The target is HU-beta, a small bacterial protein that binds and bends DNA.

Target sequence: MIFKDERLTYQTYEGPFVNKTELIEHIAKNADISKAAATRALESTIGAVKATLKKGGTVSLVGFGTFAVAERAARKGRNPRTGVAIKINAAKVPKFRPGKALKDALN

The starting binder has 68 residues and meets the target with two helices.

Starting sequence: EHSVSKKELRKATDVLGSAFEKFVEAIDKLDKVEEDDEDYAEAEAELNRAEDNFVVAMGTLILLLENQ

Modelled complex:
């Protein structure tokens, strides 16, 4: 699929994205608060996400989804072609998991 | 898909997932660089870009869901 600006551009809303300023304006309007308050709310939210992820926690937003960093422990695995044991190194696996409401909208 | 297609929602969700991965990667990279290292400014700029992309990806998905 081609990027939306050629094919799916709409007069009133042009997904694919808003910039940060437009998002702040949207929050301010819909929550009936100042742009300064919306900015602080957005920046605080991102800061909390960042701090939580650095500690290995999760951030769940009800009605939206969960941002997590899972750790895959170092372990023994097997080469599926040869059956030979191999070492699989530890890794951080960042994952966004859509919540039920988002999944329902996608289906 | 009449105002916002399911395909568009799925793409925005995938973009958000990728932006989140990049955001975590940038956080980790900056943590490994000392503040007085000349690579610190570049790692910080990378984190700022990843943060902005993550925010934009979230905002895009939010607005698409509101127009569903």
């Amino acid at each position: 699929m081609i990027f939306k600006d050629e094919r799916l551009t709409y007069q009133t809303y042009e997904g694919p994205f808003v910039n940060k300023t437009e998002l702040i304006e949207h929050i301010a309007k819909n929550a009936d608060i100042s742009k300064a308050a919306a900015t602080r709310a957005l920046e605080s939210t991102i800061g909390a996400v960042k701090a939580t992820l650095k500690k290995g926690g999760t951030v769940s937003l009800v009605g939206f989804g969960t941002f997590a960093v899972a750790e895959r422990a170092a372990r023994k695995g097997r080469n599926p072609r040869t059956g030979v044991a191999i070492k699989i190194n530890a890794a951080k696996v960042p994952k966004f998991r859509p919540g039920k409401a988002l999944k329902d909208a996608l289906n | 898909e009449h105002s916002v297609s399911k395909k568009e929602l799925r793409k925005a969700t995938d973009v958000l997932g990728s932006a989140f991965e990049k955001f975590v990667e940038a956080i980790d990279k900056l943590d490994k660089v000392e503040e007085d290292d000349e690579d610190y400014a570049e790692a910080e700029a990378e984190l700022n870009r990843a943060e902005d992309n993550f925010v934009v990806a979230m905002g895009t998905l939010i607005l698409l869901l509101e127009n569903q």

The site is largely hydrophobic, formed by the target's helical residues L42, I46, L53 and L102 and strand residues F64, F67, P94 and F96, with lysines K20, K50, K54 and K92 alongside. All structures and binding effects here are computed, not measured, and could be mistaken. Every mutation is in the binder, and each candidate is built on the current lead, initially the starting design.

Binder I62, in the second helix, rests against target F64. Would I62L change how the binder holds the target?

Prediction: No, essentially not. Leucine keeps the F64 contact, so these similarly sized hydrophobic side chains seem interchangeable here. The lead is unchanged.

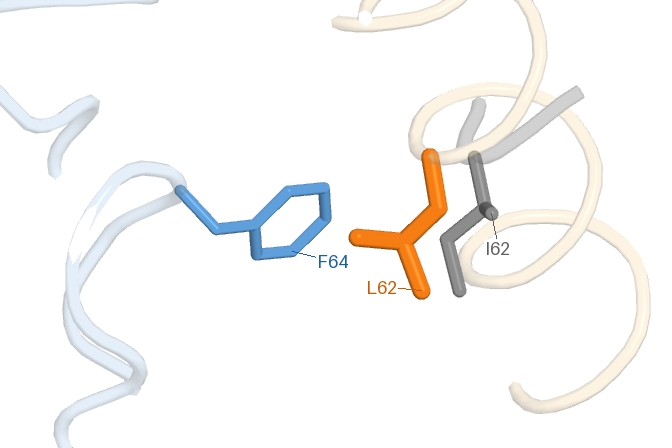
I62L beside target F64, with the old side chain in gray, the new one in orange and the target in blue. In every panel, a dashed line is a polar contact in that particular model; a bond that most other predictions lack is treated as absent in the text.

Binder F20, in the first helix, touches target L53, F67, A68, P94 and K95, while binder L61, in the second, meets F64 and L102. Is the F20M/L61G candidate a stronger or weaker binder?

Prediction: Weaker. Methionine loses L53, and glycine only grazes F64. Thinner packing is a likely cause, and glycine may also loosen the helix, but the two mutations' effects cannot be separated.

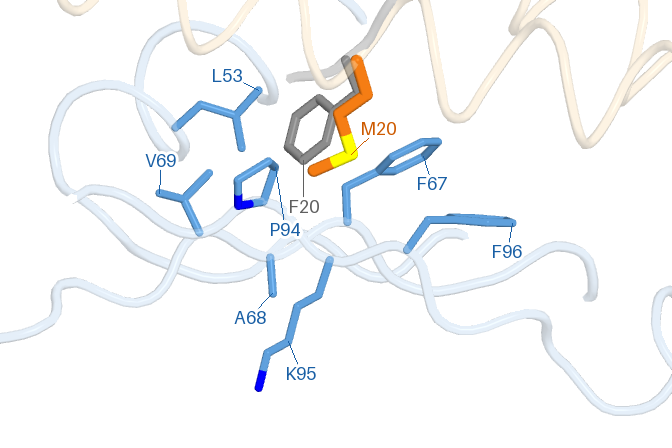
F20M among target L53, F67, A68, P94 and K95.

Binder T60 packs against target F17 and hydrogen-bonds to the backbone of P16 and V18. The terminal Q68 just brushes target A105. Would T60Q/Q68R outcompete the current lead?

Prediction: Plausibly not; they look evenly matched. Glutamine touches P16 and bonds to the F17 backbone instead, while arginine settles against A105. This looks like an even trade of contacts, and neither mutation is kept.

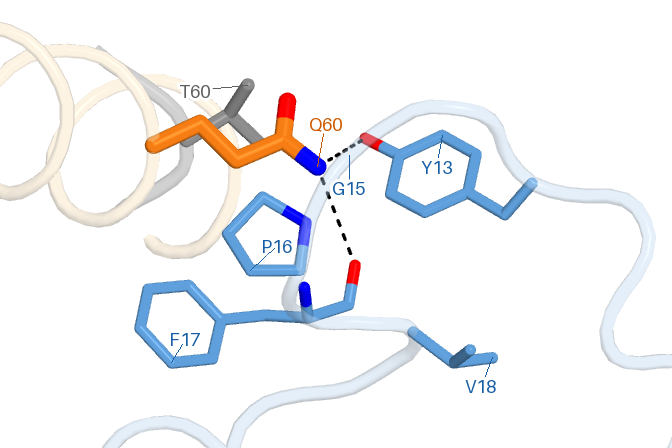
T60Q beside the target loop containing P16, F17 and V18.

Binder D31, in the first helix, forms a salt bridge with target K54. Binder F54, in the second, lies against target I46 and F67. What does D31A/F54N do to complex formation?

Prediction: It is strongly disfavoured. No reliable bound arrangement emerges, so there are no new contacts to read. The pair removes a charge and puts a small polar group against a hydrophobic patch, and either could hurt.

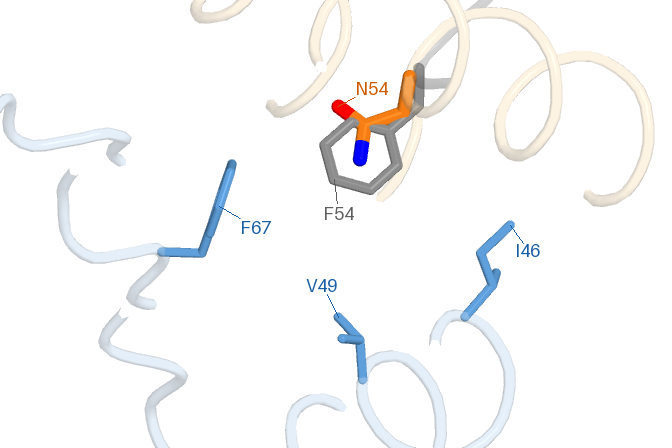
F54N near target I46, V49 and F67.

Binder L30, in the first helix, has no consistent contact with the target. Should L30F be considered a downgrade?

Prediction: No, a lateral move. Phenylalanine finds no steady partner either, which probably explains the indifference. The lead keeps its leucine.

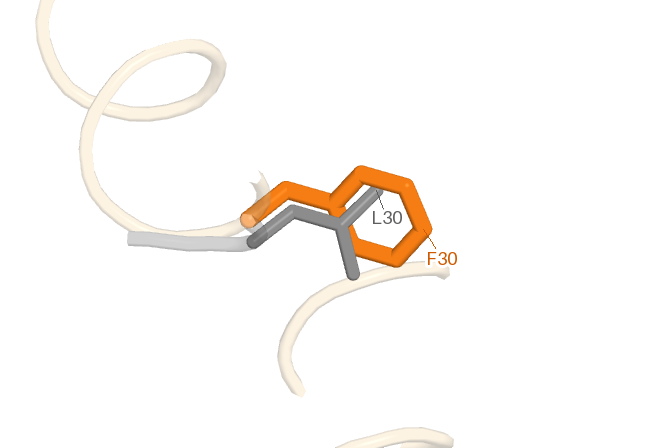
L30F, with no target residue near enough to draw.

Binder E51, in the second helix, touches target I46 and pairs with K50, a turn from where binder F54 meets I46 and F67. Which binds more tightly, E51Y/F54Q or the current lead?

Prediction: The lead, by a wide margin. The candidate cannot be placed on the target with confidence. Losing the F54 ring is again a suspect, though the acidic partner for K50 disappears too.

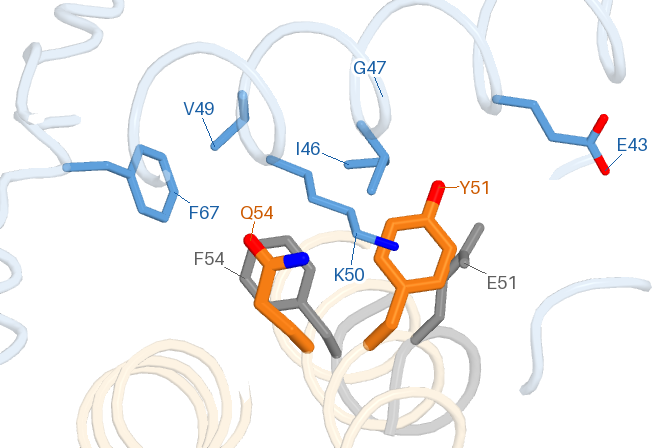
E51Y and F54Q facing target I46, V49, K50 and F67.

Binder L63, late in the second helix, contacts target V18 and H26. Would L63Q together with F54A, at the I46 and F67 patch, alter binding?

Prediction: Yes, binding is much weaker, again with no dependable model of the complex. Asparagine, glutamine and alanine at binder position 54 all accompany a collapse. That suggests a need for a large hydrophobic side chain, although F54 is never mutated alone.

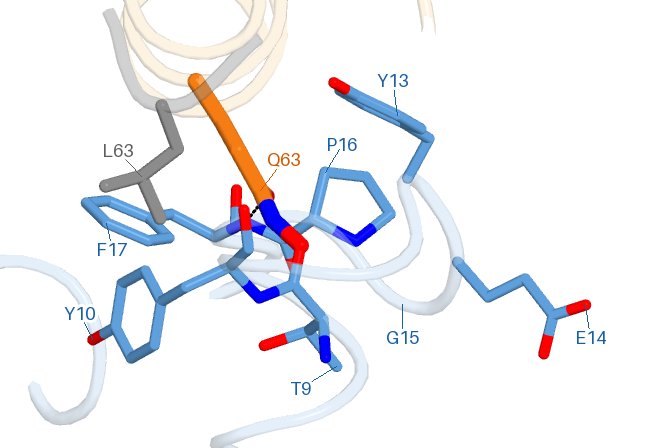
L63Q near target Y13, P16 and F17.

Binder L16, in the first helix, nestles among target F64, F67 and F96, and binder V56, in the second, touches N19. Does L16V/V56Y strengthen or weaken binding?

Prediction: It weakens it. Tyrosine spreads across target F17, V18 and N19, but the shorter valine no longer reaches F64. Added loop contact may not repay a gap in the aromatic cluster, or the tyrosine may itself fit poorly.

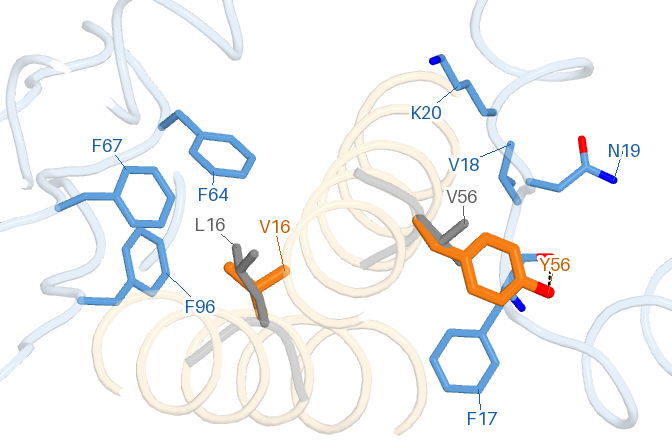
L16V by target F64, F67 and F96, and V56Y by F17, V18 and N19.

Binder K7, early in the first helix, makes no lasting target contact. Would K7V win a competition with the current lead?

Prediction: Probably not; expect a tie. Valine also stays clear of the target, so the lost charge apparently matters little. The mutation is dropped.

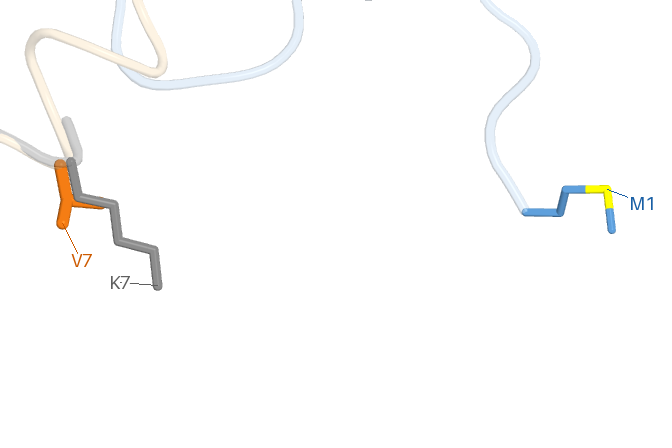
K7V near target M1.

Binder I27, in the first helix, leans on target K50 and K54, while N67, at the end of the second, has no regular partner. How does I27E/N67K affect complex formation?

Prediction: It is essentially unaffected, and the lead stands. Glutamate lies along the same lysines without forming a salt bridge, and K67 remains unengaged. Lysine has a greasy stem and a charged tip, which may let it accept either kind of neighbour.

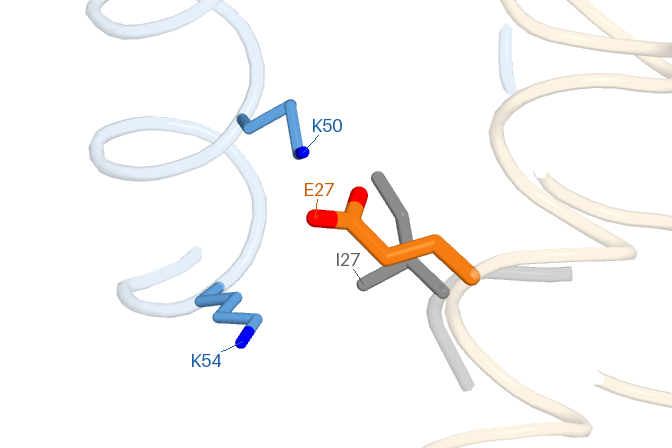
I27E beside target K50 and K54.

Binder M58, in the second helix, packs against target F67. Is M58S, combined with I27V beside target K50 and K54, a step down from the current lead?

Prediction: Yes, a downgrade. Valine retains both lysine contacts, whereas small, polar serine only skims F64 and F67. That makes M58S the likelier cause, though it is not tested alone.

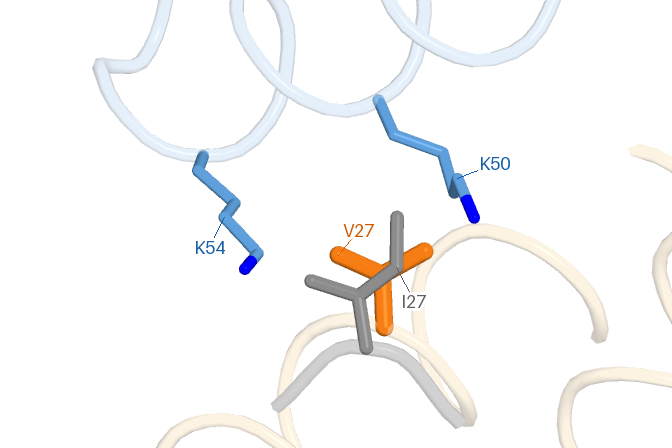
I27V beside target K50 and K54.

Binder L65, near the end of the second helix, touches target F64 and L102. Which is the tighter binder, L65F or the current lead?

Prediction: L65F, which becomes the lead. The ring gives up F64 and lies across A101, L102 and A105 on a target helix, where the small alanines probably leave room for a broad side chain. The gain comes even though binder L63 loses V18 and binder E66 loses its hydrogen bond to H26.

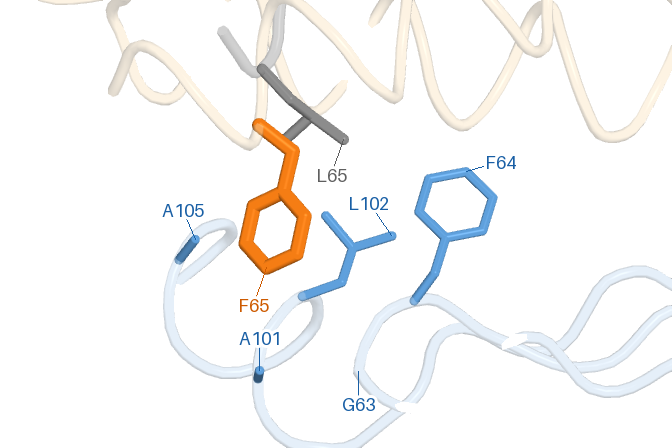
L65F among target F64, A101, L102 and A105.

In this lead, binder E51 touches target I46 and forms salt bridges with K20 and K50, while its neighbour D52 lightly contacts K20. Would E51Q/D52M make any difference to binding?

Prediction: Yes, it binds more weakly. Glutamine keeps I46 but loses the salt bridges, and methionine finds no stable contact. These lysines seem to favour negative charge opposite them, so both acids stay.

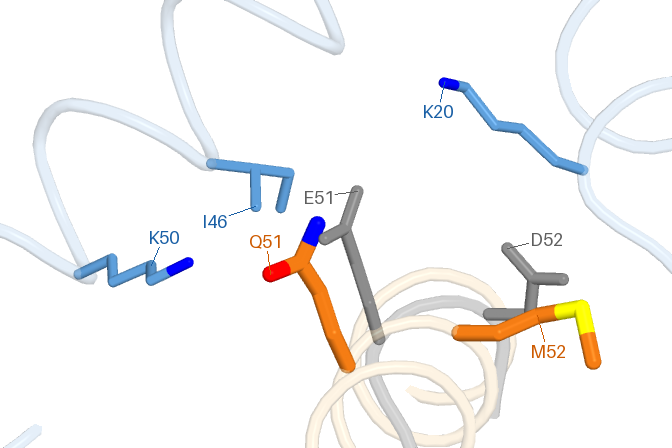
E51Q and D52M near target K20, I46 and K50.

Binder E8, in the first helix, sits close to the like-charged target E14. Binder V55, in the second, meets L42 and I46. Is E8M/V55A stronger or weaker than the current lead?

Prediction: Stronger, and both mutations carry forward. Methionine has no steady contact but removes a possible repulsion. Alanine still touches L42 and I46 and may let the helix sit closer, as binder F54 now packs on I46, a contact the preceding lead lacks. Either mutation could be responsible.

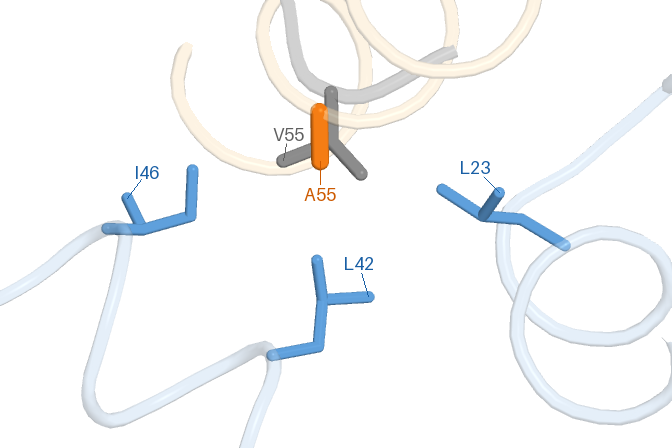
V55A facing target L23, L42 and I46.

In the first helix, binder K11 touches target Y13, and E25 has no consistent partner. Would K11D/E25F outcompete the current lead?

Prediction: Yes, plausibly, and it takes over as the lead. Aspartate lets go of Y13, while phenylalanine reaches target P94. Aromatic rings pack well against proline, making this an appealing explanation, but a contribution from the charge reversal cannot be excluded.

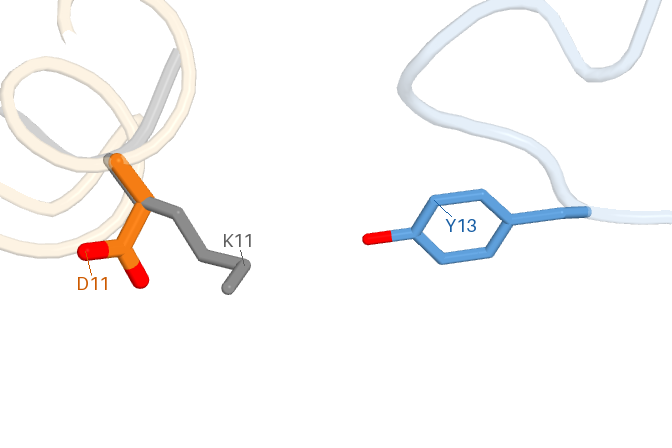
K11D near target Y13.

Binder G59, in the second helix, makes only glancing contact with target F17 and L23. What effect does G59W have on complex formation?

Prediction: It is disfavoured, so glycine stays. Tryptophan reaches the target's L23, I27 and L42, but binder F23 shifts from target L53 to I46. The bulky ring may be pushing the binder out of its preferred seat, despite the added contacts.

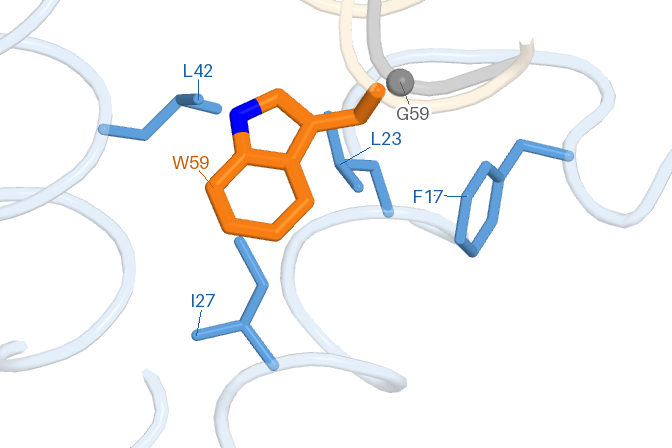
G59W among target F17, L23, I27 and L42.

The best design overall carries E8M, K11D, E25F, V55A and L65F. It is predicted to bind far better than the start, with a confidently modelled interface.

Final sequence: EHSVSKKMLRDATDVLGSAFEKFVFAIDKLDKVEEDDEDYAEAEAELNRAEDNFAVAMGTLILLFENQ

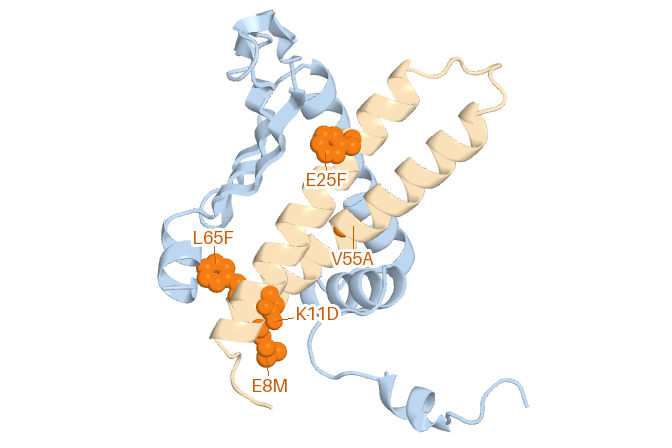
The final complex, with the target pale blue, the binder pale orange and the mutated side chains as orange spheres.

The predictions favour a binder with substantial hydrophobic side chains at positions 16, 20, 54, 58 and 61, covering the target's F64, F67 and F96 and their neighbours. Binder F54 looks especially important, although the evidence for all these positions comes from paired mutations. At the edges, phenylalanine suits binder position 65, against target A101, L102 and A105, and probably position 25, against P94.

Acidic side chains are favoured at binder positions 51 and 52, facing target K50 and K20, and the final model also retains salt bridges from binder D28 and D31 to K92 and K54. Small residues fit at binder positions 55 and 59. The models argue against shrinking the hydrophobic core or making it polar, neutralizing the acidic pair, crowding position 59 and, more tentatively, placing an acid beside target E14.